# Side-chain choices in a minibinder for aspartate 1-decarboxylase

The target is aspartate 1-decarboxylase, the enzyme that converts aspartate to β-alanine. Its site consists mostly of loops and strands, which a 74-residue minibinder meets with two helices and nearby loops. Every structure and outcome here is computed, and none comes from a binding measurement.

Target sequence: MLLTLLKCKLHKATVTHSELEYEGSCAIDGDLLDAAGILPYEQIQIYNIANGERFTTYAIRAEAGSRVISVNGAAAHKANPGDRVIICAYGQLPREEAARFHPRLVYLDADNRIVRTGSDIPVQAA

Starting binder: STYSGRFRHLSEASLERYIRRVERFEARFAARAAQGSPESARHLAYARRNLRQLREDLAYHRRHGPPPGVRPDQ

Folding the sequences together gives this model.
Amino acid sequence: MLLTLLKCKLHKATVTHSELEYEGSCAIDGDLLDAAGILPYEQIQIYNIANGERFTTYAIRAEAGSRVISVNGAAAHKANPGDRVIICAYGQLPREEAARFHPRLVYLDADNRIVRTGSDIPVQAA
Amino acid sequence: STYSGRFRHLSEASLERYIRRVERFEARFAARAAQGSPESARHLAYARRNLRQLREDLAYHRRHGPPPGVRPDQ
């Protein structure tokens, strides 16, 4: 049995571009892709905190250090510049490997700078 | 003298916050474009267009009040 697990996330990235006329994708600063371990053309899920929209696209590389997050194509209807989003990639693992797997978690500030990383999400306080 | 409407769903507080975010990206794109990045020159032009639209919508909110259904925390 293969389980689908969170491989990695970019938490609270700020959308810098919403490009309806560009080919569908999400362009992400190469330093952020590298920190999260997201490959070019890897499928990603994006969750928009500003409006509750959730959508699937794929990553492409933006210039490293640019801090660009560009939502391109039809998905641009679901995100505007300034919106804060969660960008997730998922992987398939056998149950035995999944039981000990930890995701790569990258937390961003409003300028798309990395403020911390982690591999565990604490239990919510009551 | 224009009203874009693109950000009309945002509260006045959110519009001010979005403007600050985009201003910081504009500054970064300007710096990188000055270093010779053609990609950053395009990003700079885009950021300036967004700032114009955000500022127009903020001015509209201040003159006419928020559109129906806009909550203070949007």
């Amino acid at each position: 049995m293969l389980l689908t697990l969170l491989k990695c996330k970019l938490h609270k990235a700020t959308v810098t571009h919403s490009e309806l006329e560009y080919e569908g994708s999400c362009a992400i600063d190469g330093d952020l892709l590298d920190a999260a371990g997201i490959l070019p053309y890897e499928q990603i899920q994006i969750y928009n905190i500003a409006n509750g929209e959730r959508f699937t696209t794929y990553a492409i590389r933006a210039e490293a250090g640019s801090r660009v997050i560009s939502v391109n194509g039809a998905a641009a209807h679901k995100a505007n510049p300034g919106d804060r989003v969660i960008i997730c990639a998922y992987g398939q693992l056998p149950r035995e490997e999944a039981a000990r797997f930890h995701p790569r978690l990258v937390y961003l500030d409003a300028d798309n700078r990395i403020v911390r990383t982690g591999s565990d999400i604490p239990v919510q306080a009551a | 003298s224009t009203y874009s409407g693109r950000f009309r769903h945002l509260s006045e507080a959110s519009l001010e916050r979005y403007i600050r975010r985009v201003e910081r990206f504009e500054a970064r794109f300007a710096a990188r474009a000055a270093q010779g990045s053609p990609e950053s020159a395009r990003h700079l032009a885009y950021a300036r267009r967004n700032l114009r639209q955000l500022r127009e919508d903020l001015a509209y909110h201040r003159r006419h009040g928020p559109p129906p259904g806009v909550r203070p925390d949007q």

Each mutant is built on and compared with the reference, the best design so far. Substitutions are always in the binder, and target residues are identified as such.

## F7N and R24H

Q: Loop residue F7 rests against target N80 and P81, while R24 in helix 1 forms a salt bridge with target D111. What follows from F7N with R24H?

A: Predicted affinity decreases sharply, and no reliable bound arrangement emerges. Losing the aromatic ring, the charge pair or both could be responsible.

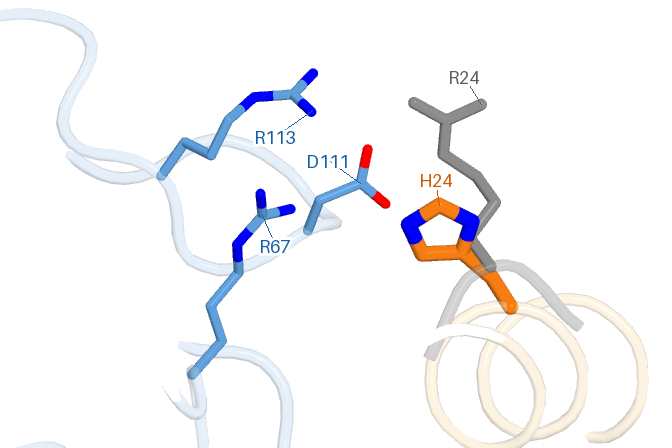
R24H near target R67, D111 and R113, with the old side chain gray, the new one orange and target residues blue. Dashes in these pictures mark polar contacts in a single prediction; a bond that most other predictions lack is treated as absent in the text.

## R28L

Q: R28 in helix 1 hydrogen-bonds to the target's G65 backbone and lies against its R67. How does R28L fare?

A: Predicted affinity increases, making this mutant the reference. Leucine still touches target R67. Relief of repulsion between two arginines probably outweighs the lost hydrogen bond.

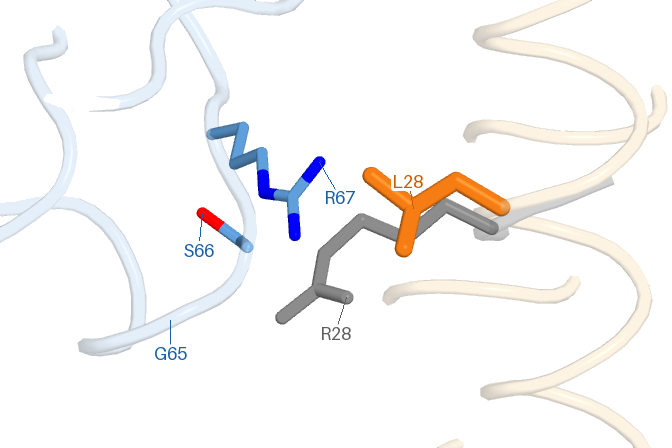
R28L beside target G65, S66 and R67.

## H43N and G65R

Q: H43 in helix 2 hydrogen-bonds to target H17 and contacts target H17 and V68. The binder's own G65, in a loop, has no lasting contact. What do H43N and G65R do?

A: Predicted affinity is about unchanged, and the reference stays. N43 bonds to target H17 through backbone, while R65 finds no partner. New contacts from binder Y3 may offset the lost packing.

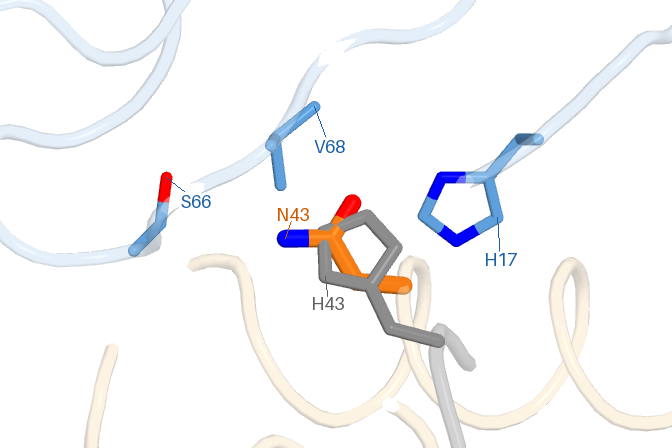
H43N with target H17, S66 and V68.

## R6Q

Q: Loop residue R6 hydrogen-bonds to the target's S18 backbone and touches its P81. What happens with R6Q?

A: Predicted affinity decreases, so arginine stays. Glutamine keeps that bond, adds another to target S18 and meets target L20. However, binder H43 and Y46 lose hydrogen bonds, suggesting that a local gain disturbs the wider fit.

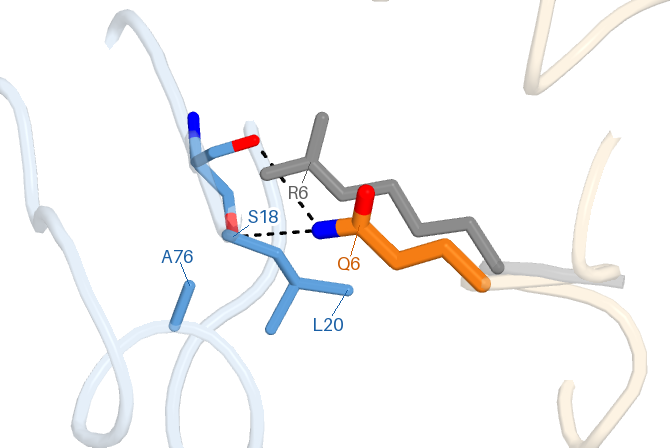
R6Q near target S18, L20 and A76, with the old binder overlaid on the new pose.

## F25N

Q: F25 in helix 1 nestles among target T14, T16, D111 and N112. How does F25N suit these polar neighbours?

A: There is a large decrease in predicted affinity, and the binder cannot be placed with confidence. Polar residues also offer carbon surfaces, which a broad ring presumably covers better than a small amide.

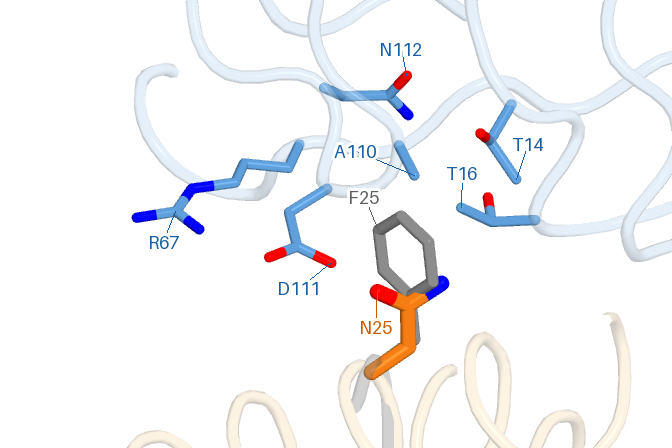
F25N overlaid on the earlier pose, among target T14, T16, D111 and N112.

## Y46I and R49K

Q: In helix 2, Y46 contacts target H17, E19 and P81 and bonds to the target's S18 backbone, while R49 lacks a steady partner. What comes of Y46I with R49K?

A: The pair increases predicted affinity, and both carry forward. I46 touches target H17, E19 and Y22, and K49 forms a salt bridge with target E19. That charge pair may help, as may new contacts from binder R6, but neither substitution is tested alone.

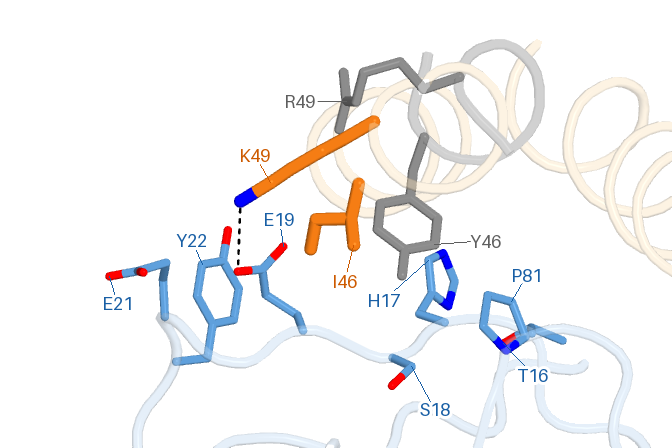
Y46I and R49K with target H17, S18, E19, Y22 and P81.

## F29I

Q: F29 in helix 1 sits against target T16, H17 and V68. Does F29I make a difference?

A: Predicted affinity hardly moves, and F29 stays. Isoleucine only grazes target H17, S66 and V68, but binder F25 gains contact with target R67, perhaps compensating.

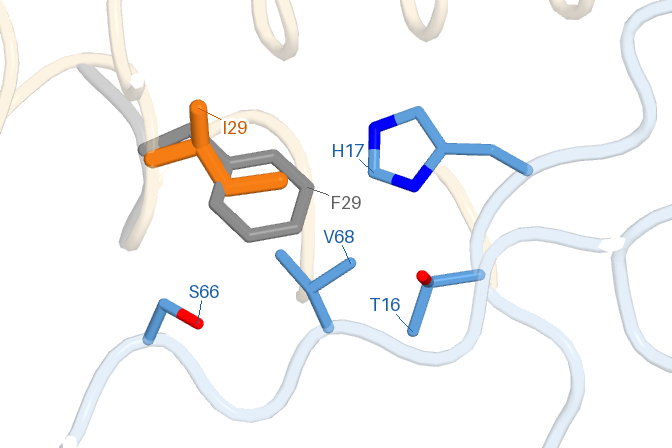
F29I among target T16, H17, S66 and V68.

## F7Y, H61Q and D73H

Q: F7 touches target N80 and P81, whereas H61 in helix 2 and loop residue D73 have no regular partners. What about F7Y, H61Q and D73H together?

A: They leave predicted affinity about level and are not kept. Y7 preserves both contacts, Q61 makes none, and H73 brushes target A50. Either aromatic ring appears acceptable at position 7.

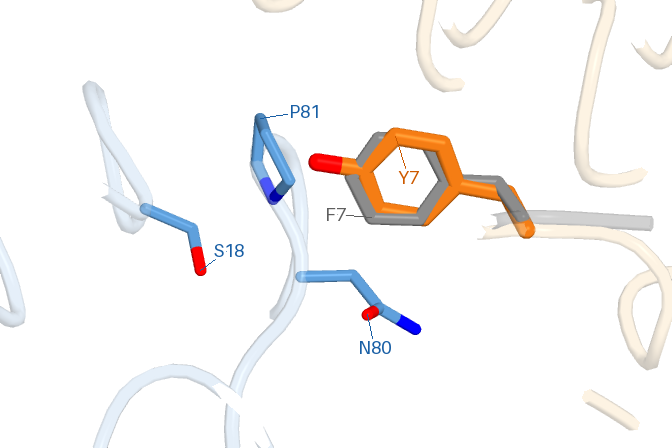
F7Y beside target S18, N80 and P81.

## S14R, R17L and L28H

Q: In helix 1, S14 and R17 make no persistent contact, and L28 leans on target R67. Where do S14R, R17L and L28H lead?

A: Predicted affinity increases, and all three enter the reference. H28 keeps the contact and hydrogen-bonds to the backbone of target G65 and S66. R14 skims target A50, while L17 remains unengaged. Histidine offers hydrogen bonds with little positive charge, but the gain cannot be assigned to it alone.

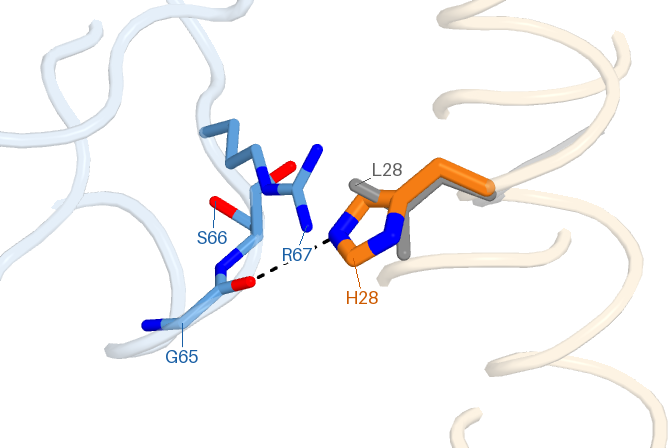
L28H with target G65, S66 and R67.

## H28D

Q: H28 now bonds to that target loop, next to the positive target R67. What does the negative charge of H28D bring?

A: Little changes in predicted affinity, so H28 remains. Aspartate forms a salt bridge with target R67 but gives up the backbone bonds, apparently an even trade.

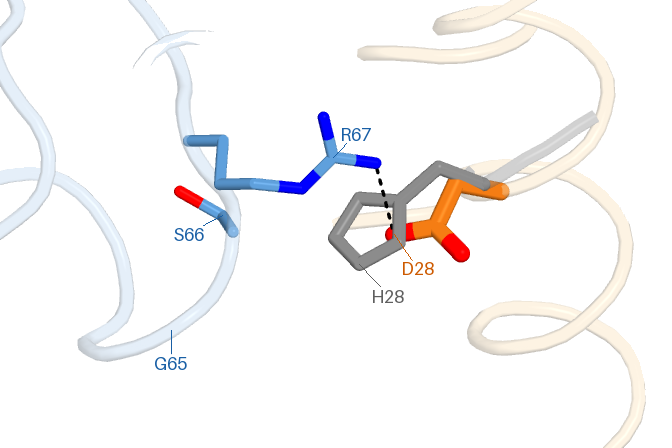
H28D near target G65, S66 and R67.

## R21A

Q: R21 in helix 1 bonds to the target's G82 backbone and lies against its R84. How does R21A compare?

A: Predicted affinity holds roughly steady, and the reference is retained. Alanine makes no lasting contact. Arginine's contacts may have been worth only as much as its repulsion from target R84 cost.

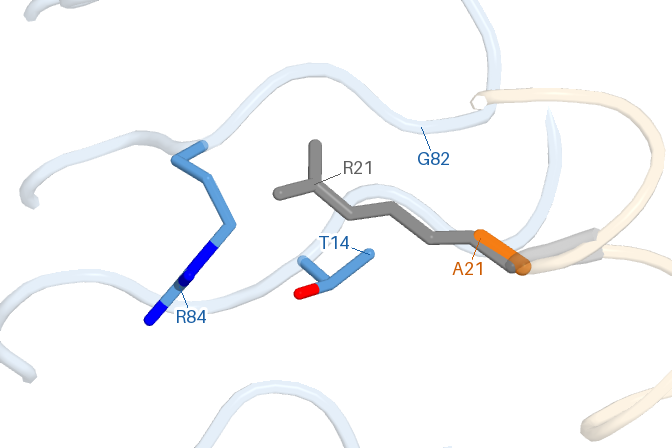
R21A with target T14, G82 and R84.

## E39I and I46F

Q: In helix 2, E39 touches target A62 and E63, bonding to the latter's backbone, and I46 touches target H17. What results from E39I with I46F?

A: Predicted affinity decreases, and neither is kept. I39 contacts target E63 without the hydrogen bond, and F46 meets target H17 and Y22. Lost polarity at 39 or a returning ring at 46 could explain it.

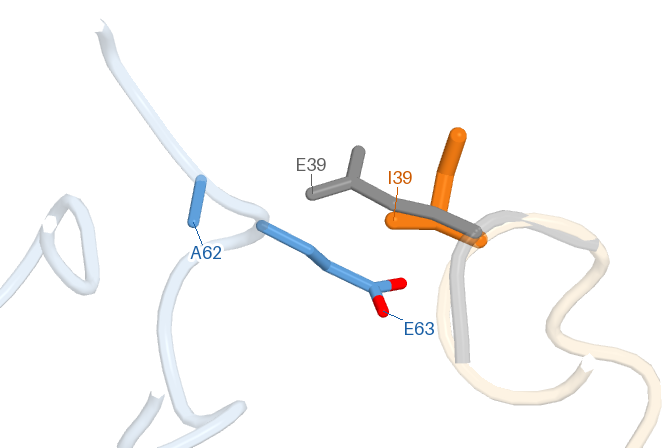
E39I beside target A62 and E63.

## H28L and E39S

Q: H28 bonds to the backbone of target G65 and S66, and E39 to that of target E63. What is the effect of H28L with E39S?

A: The mutant roughly matches the reference in predicted affinity and does not replace it. L28 rests on target R67, and S39 hydrogen-bonds to target E63. Histidine's bonds seem dispensable, unless removing the negative charge at 39 masks their loss.

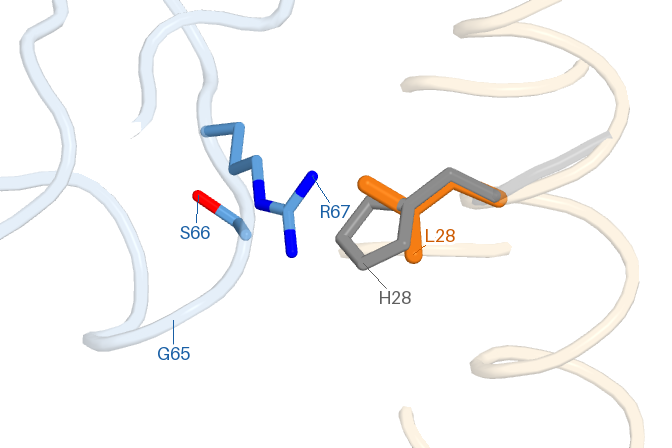
H28L alongside target G65, S66 and R67.

## R32E and L54F

Q: R32 in helix 1 forms a salt bridge with target E63 and bonds to the backbone of target A64 and G65. L54 in helix 2 just reaches target P81. How do R32E and L54F perform?

A: Together they decrease predicted affinity and are dropped. F54 settles against target P81, but E32 loses arginine's bonds and puts a negative charge near target E63. Charge reversal is the likelier cause, though lost contacts around target N80 and P81 may contribute.

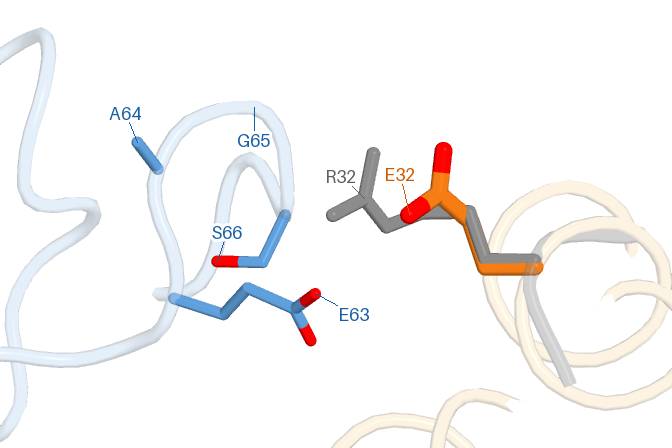
R32E with target E63, A64, G65 and S66.

## H9S

Q: Loop residue H9 hydrogen-bonds to target N80. What does H9S change?

A: Predicted affinity is much the same, and H9 stays. Serine has no steady contact, and binder L10 also loses touch with target N80, suggesting that these interactions contribute little.

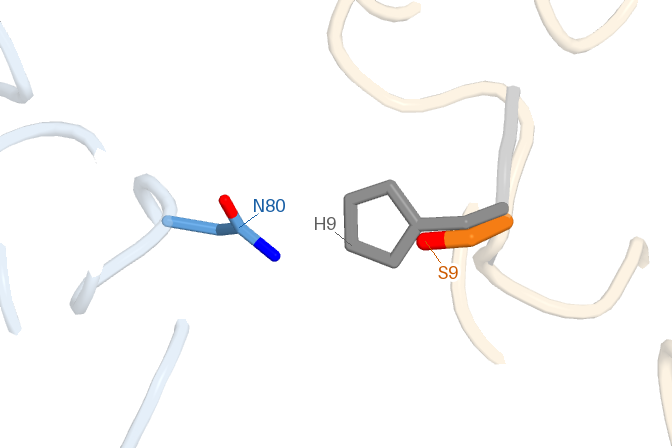
H9S near target N80.

## R6L, R14K and F29Y

Q: R6 hydrogen-bonds to target S18 and A76, R14 grazes target A50, and F29 contacts target T16, H17 and V68. What happens with R6L, R14K and F29Y?

A: Predicted affinity decreases steeply. L6 now touches target T14, K14 pairs with target E19, and Y29 brushes target N51. Such different partners suggest a repositioned binder, though no single substitution can be blamed.

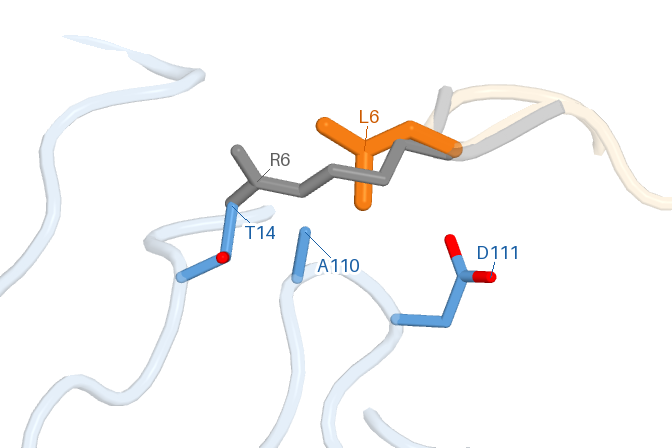
R6L near target T14, A110 and D111, with the old binder overlaid on the new pose.

## The final design and what the target wants

The best design is the reference established by S14R, R17L and L28H. Relative to the start it carries S14R, R17L, R28H, Y46I and R49K, and its predicted affinity is far higher.

Final binder: STYSGRFRHLSEARLELYIRRVERFEAHFAARAAQGSPESARHLAIARKNLRQLREDLAYHRRHGPPPGVRPDQ

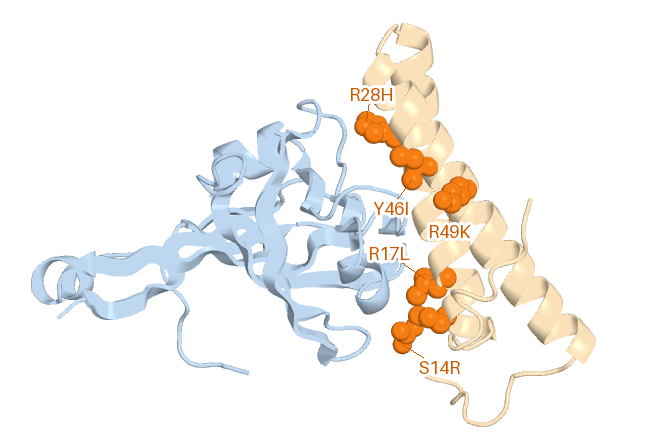
The final complex, with the target pale blue, the binder pale orange and side chains that differ from the start as orange spheres.

The predictions favor phenylalanine at binder position 25, covering target T14, T16, D111 and N112, and arginine at 6, beside target S18. With less certainty, because substitutions came together, they favor an aromatic ring at 7 against target N80 and P81, isoleucine at 46 against target H17, and positive side chains at 24, 32 and 49, facing target D111, E63 and E19 respectively.

Position 28 accepts leucine, histidine or aspartate, and position 39 appears to suit a hydrogen-bonding side chain. Positions 9, 21, 29 and 43 tolerate the smaller residues tried. The predictions argue against arginine at 28 beside target R67, a small polar replacement for F25 and, probably, an acid at 32 facing target E63.